A nanobody against a bacterial four-helix bundle protein

The surface this nanobody covers takes in the target's N-terminal stretch, parts of its helices and its C-terminal tail. The target is a bacterial four-helix bundle protein, possibly a single domain of a larger chain. All structures and outcomes here are computed predictions, with no experiment behind them.

Target sequence: MGEQIKSAKDLRVYKRAYDLSMEIFTISKTWPAEEKFSLTDQIRRSSRSVCANLREAWAKRRYEAHFVSKLTDADGETAETDTWLDYALDCGYIVADEHARLTEENRAVGSMLGSMLNNPQPFVIKKQ

Starting nanobody: QVQLVESGGGLAKPGGSLRLSCVATGTNFTIVEAGWYRQAPGKDRELVAEIILKDFIYYADSVKGRFTISRDDAKNAVYLQMSDLKSEDTAVYYCNIIALEDIGGEEKHYDYWGQGTRVTVSS

The predicted pose of the binder on its target:
């Protein structure tokens, strides 16, 4: 029936952020080699960091302030990823339909993080 | 311990409406996230709609403008109002919730799935 959630990976926001980061990995495999240590590196780092910060937030959720702090870090990474997607479009590495789909998904992740930041209490565990 | 009871599925004609209900019963719990998923024969289960807390609502592109998710915290119920039904909406629909539960003075998060309710749209 019910399964205990032991990590953030069972949260919808995590699953969406993880899938998005994997899609970005896949599409960026064909980007020019000169981007390997610049745009490609930056977008992979920022998109993957969303999930890393979510895991950290989950681990720290006994303390609301720590939970919120890591969520704001994750939210910052979604904003950074949005920027890199714009560059990928303008540099010609992705097409308009691809950019629209990826930014919509990234902004959905950001909106989910915003909802959690507006009401973090149901995610915090305070019992002793 | 939470139990989910789903209802409201059945046969509909194209353009028709159905309302799915998912009622959670139990003690000392709070619904954190809720969603409706569906699985058509031969396809992977897909997210149809979700509601996180009270202010994030997501709909899959295929159902935007036709389906509405809502929750009633007094009844611990989650609803999916389905309108303008199409044959591609035919599937088994599953309710999913994440709950914060207080069991024996210890709070933990749990993931629950309903057993599914069948929706068939045929002309």
């Amino acid at each position: 029936m019910g399964e205990q959630i032991k990590s953030a990976k069972d949260l919808r926001v995590y699953k969406r952020a993880y899938d998005l980061s994997m899609e970005i990995f896949t599409i960026s495999k064909t980007w020019p080699a000169e981007e390997k240590f610049s745009l490609t590196d930056q977008i992979r780092r920022s998109s993957r960091s969303v999930c890393a910060n979510l895991r950290e937030a989950w681990a720290k959720r006994r303390y609301e302030a720590h939970f919120v702090s890591k969520l704001t870090d994750a939210d910052g990474e979604t904003a950074e990823t949005d920027t890199w997607l714009d560059y990928a479009l303008d540099c010609g590495y992705i097409v308009a339909d691809e950019h629209a789909r990826l930014t919509e998904e990234n902004r959905a992740v950001g909106s989910m993080l915003g909802s959690m930041l507006n009401n973090p209490q149901p995610f915090v565990i305070k019992k002793q | 311990q939470v139990q989910l009871v789903e209802s409201g599925g059945g046969l509909a004609k194209p353009g028709g409406s159905l309302r799915l209900s998912c009622v959670a019963t139990g003690t000392n719990f709070t619904i954190v996230e809720a969603g409706w998923y569906r699985q058509a024969p031969g396809k992977d289960r897909e997210l149809v709609a979700e509601i996180i807390l009270k202010d994030f609502i997501y709909y899959a592109d295929s159902v935007k403008g036709r389906f509405t998710i809502s929750r009633d915290d007094a009844k611990n119920a989650v609803y999916l109002q389905m309108s303008d039904l199409k044959s591609e909406d035919t599937a088994v629909y599953y309710c999913n919730i994440i709950a914060l539960e207080d069991i024996g003075g210890e709070e933990k998060h749990y993931d629950y799935w309903g057993q599914g309710t069948r929706v068939t749209v045929s002309s």

Numbering runs sequentially along each chain and follows no antibody scheme. Each step mutates the working design, the best nanobody so far, and is compared with it.

Q: Step 1. Nanobody D102, in CDR3, has no stable contact with the target. Is predicted binding preserved, improved or reduced after D102→S?

A: Preserved. Serine finds no lasting partner either, so the lost charge seems to matter little. The working design keeps D102.

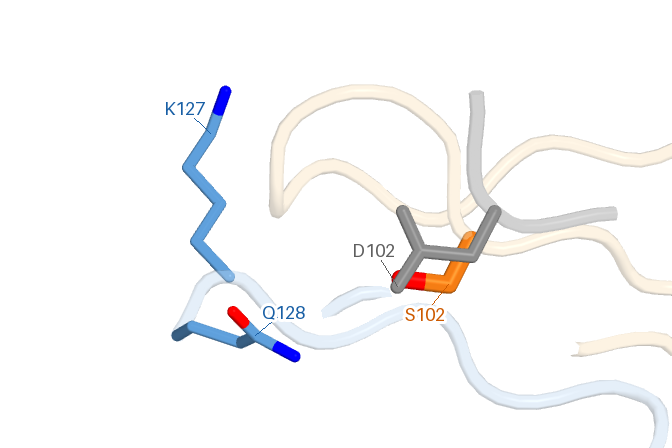
D102→S near target K127 and Q128, with the old side chain gray, the new one orange and target residues blue. Only one of the repeated predictions is pictured each time, with dashes for its possible hydrogen bonds; the text counts only contacts that most of the models share.

Q: Step 2. L53, in CDR2, rests against target N119, P122 and F123. Is L53→I likely to strengthen binding?

A: No, it is predicted to be neutral, and L53 stays. Isoleucine reaches the same residues, as suits an equally large hydrophobic side chain. Nearby, a hydrogen bond to target S115 passes from nanobody D55 to the backbone of I52.

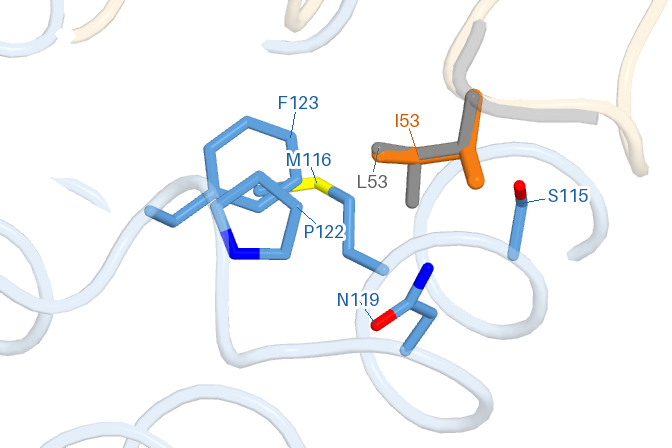
L53→I with target S115, M116, N119, P122 and F123.

Q: Step 3. V32, in CDR1, lies against target P122 and F123. E107, in CDR3, touches target I125 and hydrogen-bonds to the K126 backbone. Are V32→L and E107→V together harmful or helpful?

A: Very harmful, by prediction, and both are discarded. The complex cannot be modelled with confidence, so there are no new contacts to interpret and neither mutation can be singled out.

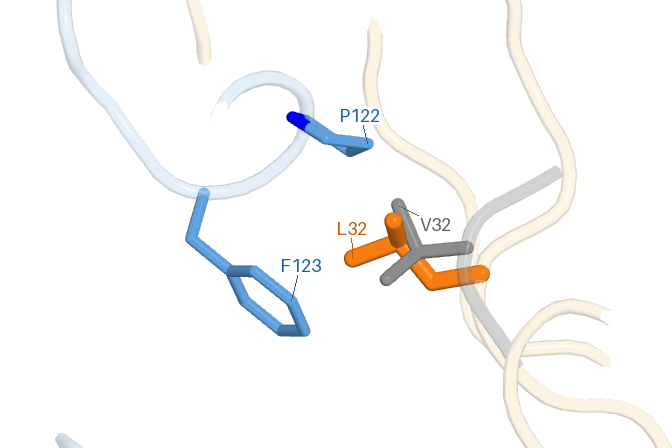
V32→L with target P122 and F123.

Q: Step 4. D111, in CDR3, pairs backbone to backbone with target E3 and touches I5. Does D111→R preserve, improve or reduce predicted binding?

A: It improves it, and R111 enters the working design. Arginine keeps both contacts and adds a hydrogen bond to the backbone of target D10. Its reach probably helps, as may replacing a negative charge near the acidic E3 and D10.

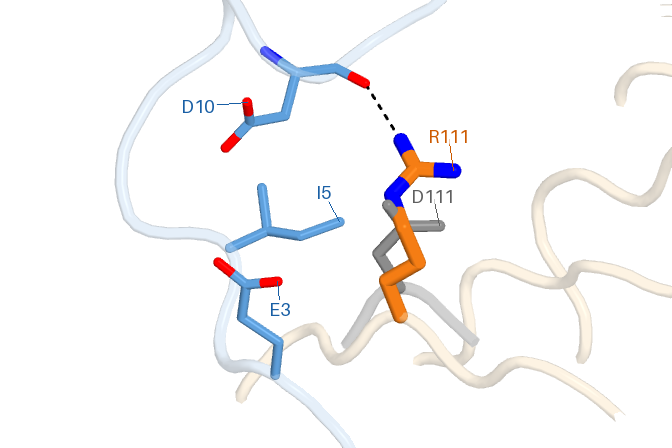
D111→R with target E3, I5 and D10.

Q: Step 5. Nanobody D102 now just grazes target K127. Is D102→E likely to strengthen binding?

A: No, the prediction is about the same, so D102 remains. The longer acid makes no persistent contact. Like serine, it suggests that this position lies outside the useful interface.

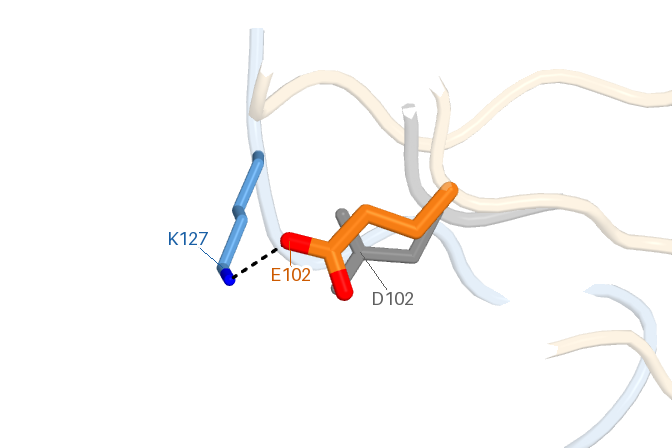
D102→E with target K127.

Q: Step 6. Nanobody V32 sits on target P122 and F123, while K54, in CDR2, has no regular partner. Is combining V32→I with K54→S harmful or helpful?

A: Helpful, the prediction suggests, and both are carried forward. I32 covers the same pair and S54 stays free. Nanobody E33 gains contact with target L11 and a hydrogen bond to the R12 backbone, and nanobody Y37 bonds to R12, although L53 leaves target N119 and R111 leaves I5. Isoleucine may fill the hydrophobic patch better, but its share cannot be separated from serine's.

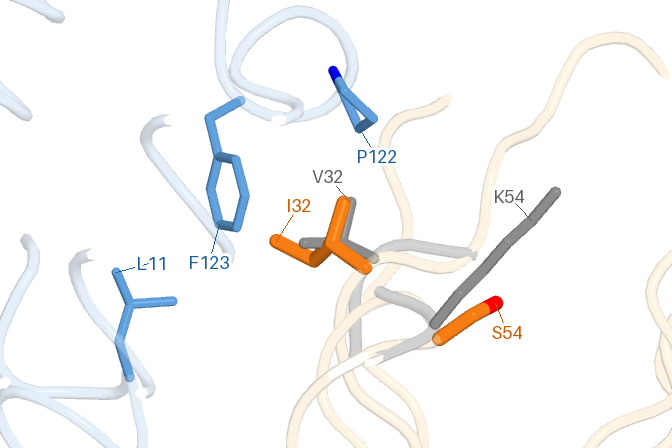
V32→I and K54→S with target L11, P122 and F123.

Q: Step 7. Nanobody R111 hydrogen-bonds to the backbones of target E3 and D10, but lies near the like-charged K15. Is predicted binding preserved, improved or reduced after R111→D?

A: Reduced, so R111 stays. Aspartate keeps the E3 pairing and touches I5 but loses the D10 bond. Nanobody T30 also lets go of target P122, and E33 loses its L11 contact and R12 backbone bond. Arginine's benefits evidently outweigh any repulsion from K15.

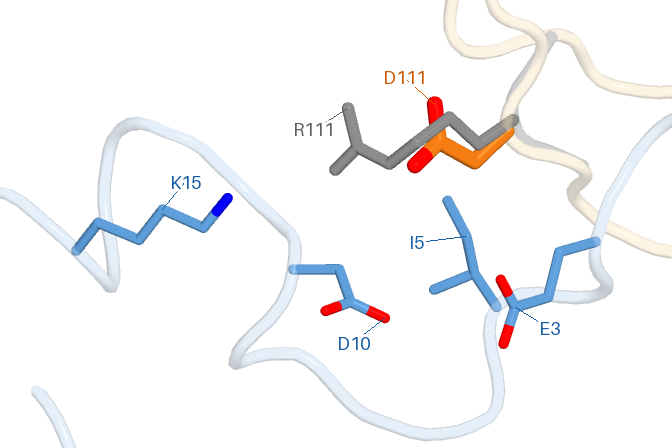
R111→D with target E3, I5, D10 and K15.

Q: Step 8. E50, in CDR2, lies along target R12 and forms a salt bridge with it. Is E50→D likely to strengthen binding?

A: No, it is probably neutral in the model, and E50 is kept. The shorter aspartate gives up the packing but holds the salt bridge, suggesting that charge matters more than length here.

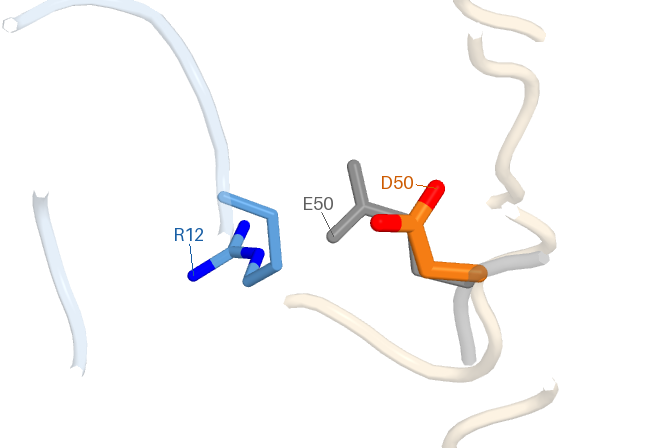
E50→D with target R12.

Q: Step 9. Y58, in CDR2, leans on target R16. Is Y58→R harmful or helpful?

A: It is predicted to help, and R58 joins the working design. Arginine still lies against R16 despite their like charges. Nanobody E50 gains a salt bridge to R16, while Y37 loses its bond to target R12. The new bridge may explain the gain. The target's acidic E104 and E105 might also favor a positive charge, though R58 bridges to neither.

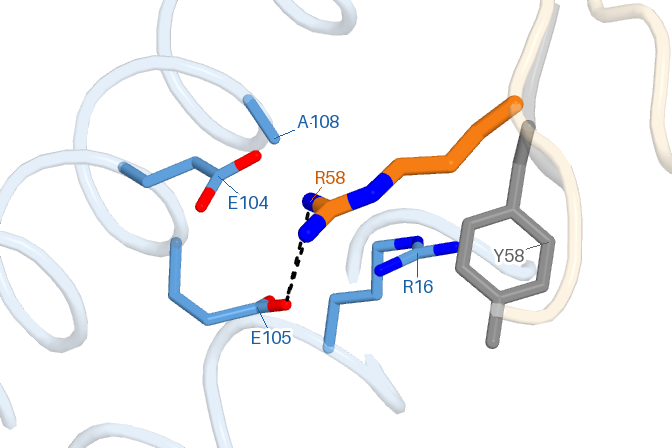
Y58→R with target R16, E104, E105 and A108.

Q: Step 10. In CDR3, G105 brushes target K127 and Q128, and E107 touches I125 and bonds to the K126 backbone. Do G105→N and E107→W together preserve, improve or reduce predicted binding?

A: They reduce it, and neither is kept. Asparagine has no settled contact, and tryptophan retains I125 without the K126 bond. Losing that bond or glycine's flexibility could be responsible.

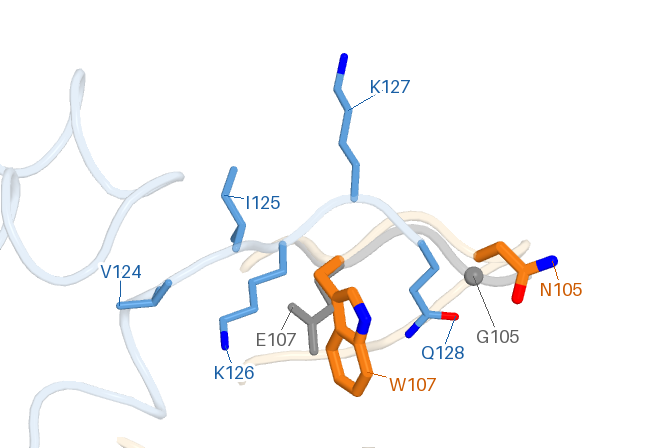
E107→W and G105→N with target V124, I125, K126, K127 and Q128.

Q: Step 11. Nanobody L53 contacts target S115, P122 and F123, and R111 bonds to the E3 and D10 backbones. Is L53→W with R111→K likely to strengthen binding?

A: No, the pair is predicted to weaken it and is dropped. Tryptophan touches N119 and P122 but misses S115 and F123. Lysine keeps the E3 pairing, touches I5 and trades the D10 backbone bond for a salt bridge. The bulky ring may fit poorly, or lysine may be an imperfect substitute for arginine.

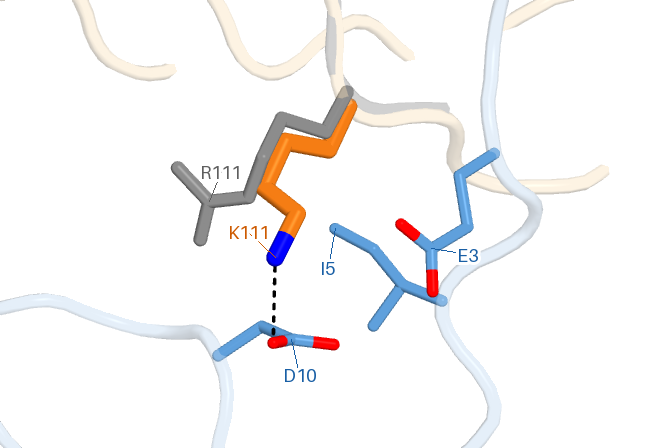
R111→K with target E3, I5 and D10.

Q: Step 12. Nanobody R58 lies against the like-charged target R16. Is R58→K harmful or helpful?

A: Neither, as predicted, so R58 stays. Lysine remains against R16, touches target A108 and forms a salt bridge with E104. Further bridges join nanobody K64 to target E104 and nanobody D102 to target K126, with no net benefit. Either long, positive side chain seems to serve.

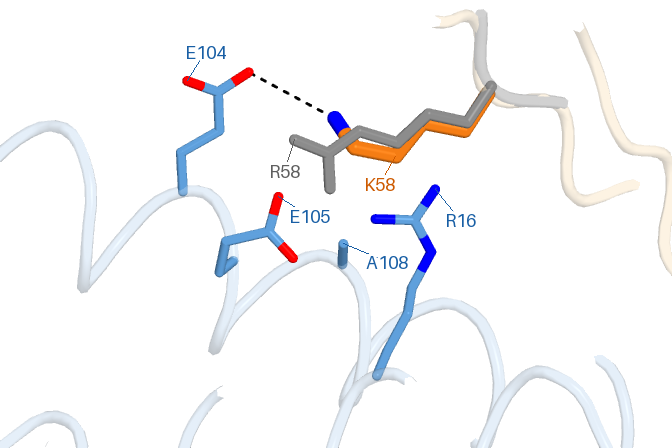
R58→K with target R16, E104, E105 and A108.

Q: Step 13. L100, in CDR3, packs against target P122. Is predicted binding preserved, improved or reduced after L100→T?

A: Greatly reduced, and L100 is retained. Threonine hydrogen-bonds to the P122 backbone but no longer packs against the residue. A small polar side chain apparently cannot replace leucine's hydrophobic cover of the proline.

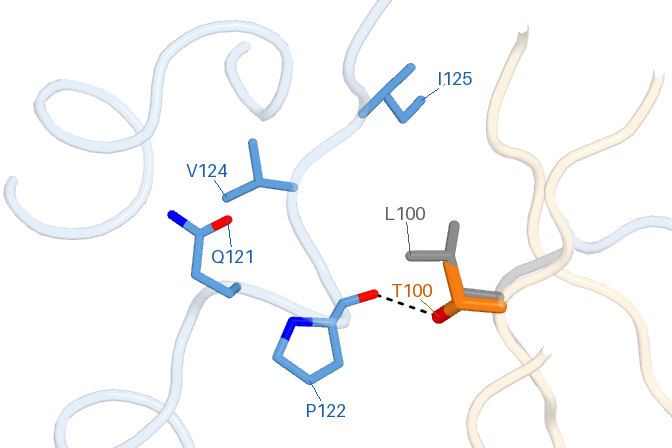
L100→T with target Q121, P122, V124 and I125.

Q: Step 14. Nanobody R58 touches target R16. H109, in CDR3, pairs backbones with target I5, contacts I5, W58, R61 and F123, and hydrogen-bonds to the P122 backbone. Is R58→F with H109→F likely to strengthen binding?

A: No, predicted binding is far weaker, and both are set aside. F58 still touches R16. F109 keeps the backbone pairing and the target's W58 and F123, but loses the I5 and R61 packing and the P122 bond, which its ring cannot make. Nanobody E33 also leaves target L11 and R12. Losing histidine's polar ring is a plausible cause, but the charge at 58 disappears too.

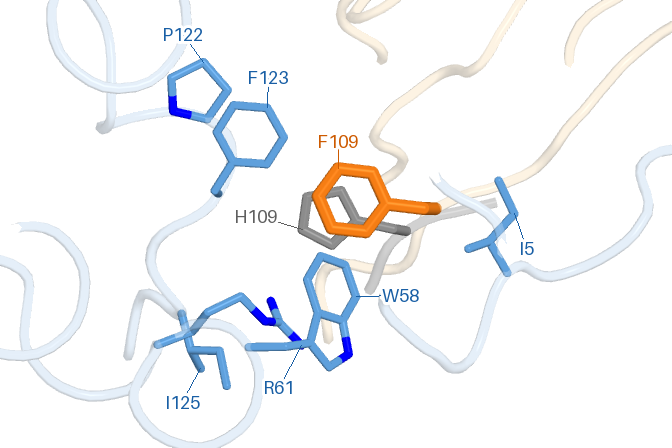
H109→F with target I5, W58, R61, P122, F123 and I125.

Q: Step 15. In the present working design, L53 meets target S115, P122 and F123. Is L53→I harmful or helpful in this setting?

A: Neither, according to the prediction, and leucine stays. Isoleucine exchanges S115 for N119 while holding P122 and F123, which are probably the partners that matter.

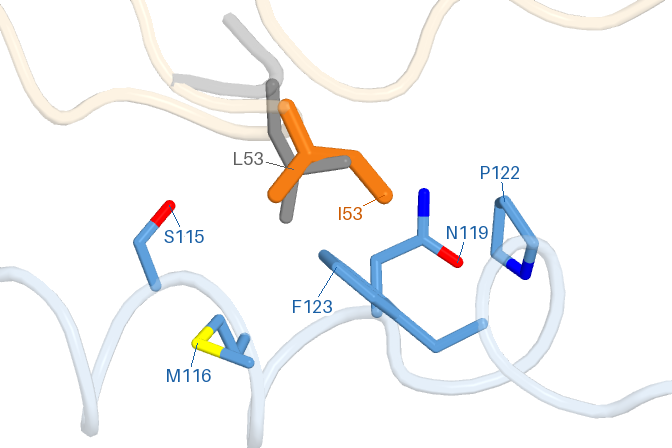
L53→I with target S115, M116, N119, P122 and F123.

Q: Step 16. Nanobody I32 rests on target P122 and F123. Does I32→M preserve, improve or reduce predicted binding?

A: It reduces it, so I32 remains. Methionine touches the same pair, and nanobody R111 moves near the like-charged target K15. The contacts offer little explanation, though a compact, beta-branched side chain may fit better than a flexible one.

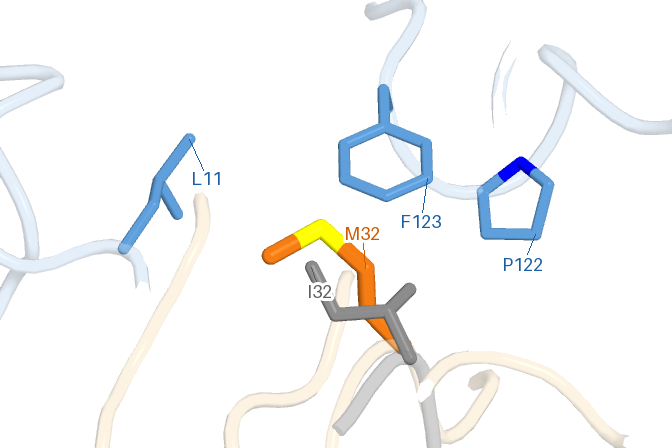
I32→M with target L11, P122 and F123.

Q: Step 17. In CDR3, L100 covers target P122 and Y110 lies along G2, E3 and Q4. Is L100→V with Y110→K likely to strengthen binding?

A: No, the pair is expected to weaken it and is not kept. Both new residues retain the old partners, but nanobody L53 loses target P122 and H109 loses R61. The shorter valine may loosen packing around the proline, or the flat ring at 110 may be missed.

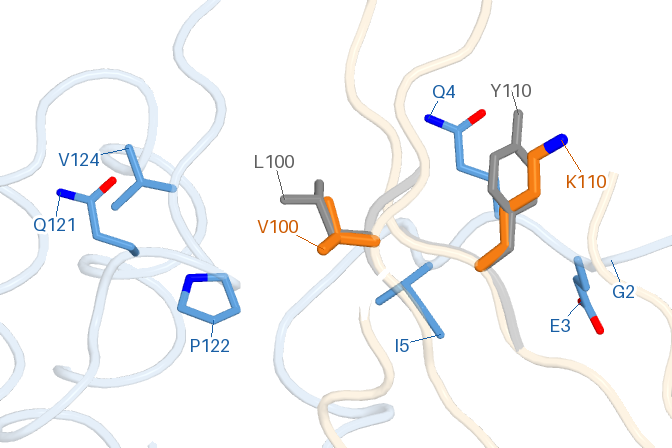
Y110→K and L100→V with target G2, E3, Q4, I5, Q121, P122 and V124.

Q: Step 18. Nanobody Y110 runs alongside target G2, E3 and Q4. Is Y110→F harmful or helpful?

A: Neither, in the prediction, so Y110 stays. Phenylalanine makes the same contacts, suggesting that the hydroxyl is dispensable.

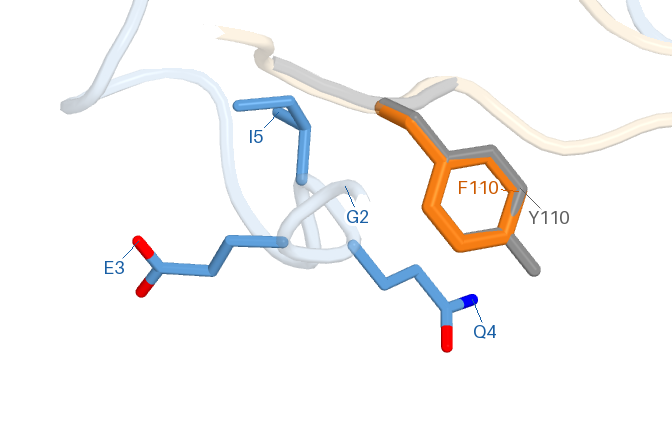
Y110→F with target G2, E3, Q4 and I5.

The best design overall comes from step 9 and carries V32→I, K54→S, Y58→R and D111→R. Its interface is modelled with confidence, and it is predicted to bind far better than the starting nanobody.

Final nanobody: QVQLVESGGGLAKPGGSLRLSCVATGTNFTIIEAGWYRQAPGKDRELVAEIILSDFIRYADSVKGRFTISRDDAKNAVYLQMSDLKSEDTAVYYCNIIALEDIGGEEKHYRYWGQGTRVTVSS

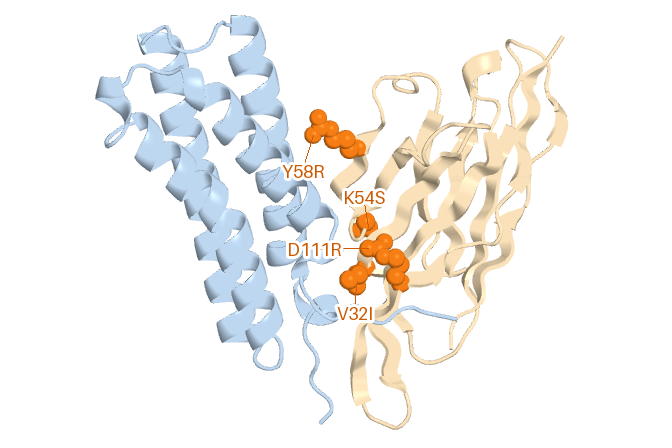
The whole final complex, with the target pale blue, the nanobody pale orange and side chains that differ from the start as orange spheres.

The predictions favor close hydrophobic cover of target P122 and F123: isoleucine at nanobody position 32, leucine or isoleucine at 53, and leucine at 100. Nearby, nanobody I52 and F56 cover target M112, though neither is varied here.

Along the target's N-terminal stretch, the favored CDR3 pairs backbones with I5 and E3 through H109 and R111, with an aromatic ring between them at 110. The histidine also bonds to the target's P122 backbone, and the arginine reaches that of D10. At target R12 and R16, the predictions favor an acid at nanobody 50 beside arginine or lysine at 58. Position 102 tolerates each change tried.

They argue against threonine at 100, methionine at 32 and aspartate at 111. Replacing H109 or E107, or putting tryptophan at 53, also looks risky, though those mutations are only seen in pairs. An extra salt bridge or hydrogen bond does not by itself improve predicted binding, especially when it costs packing on target P122.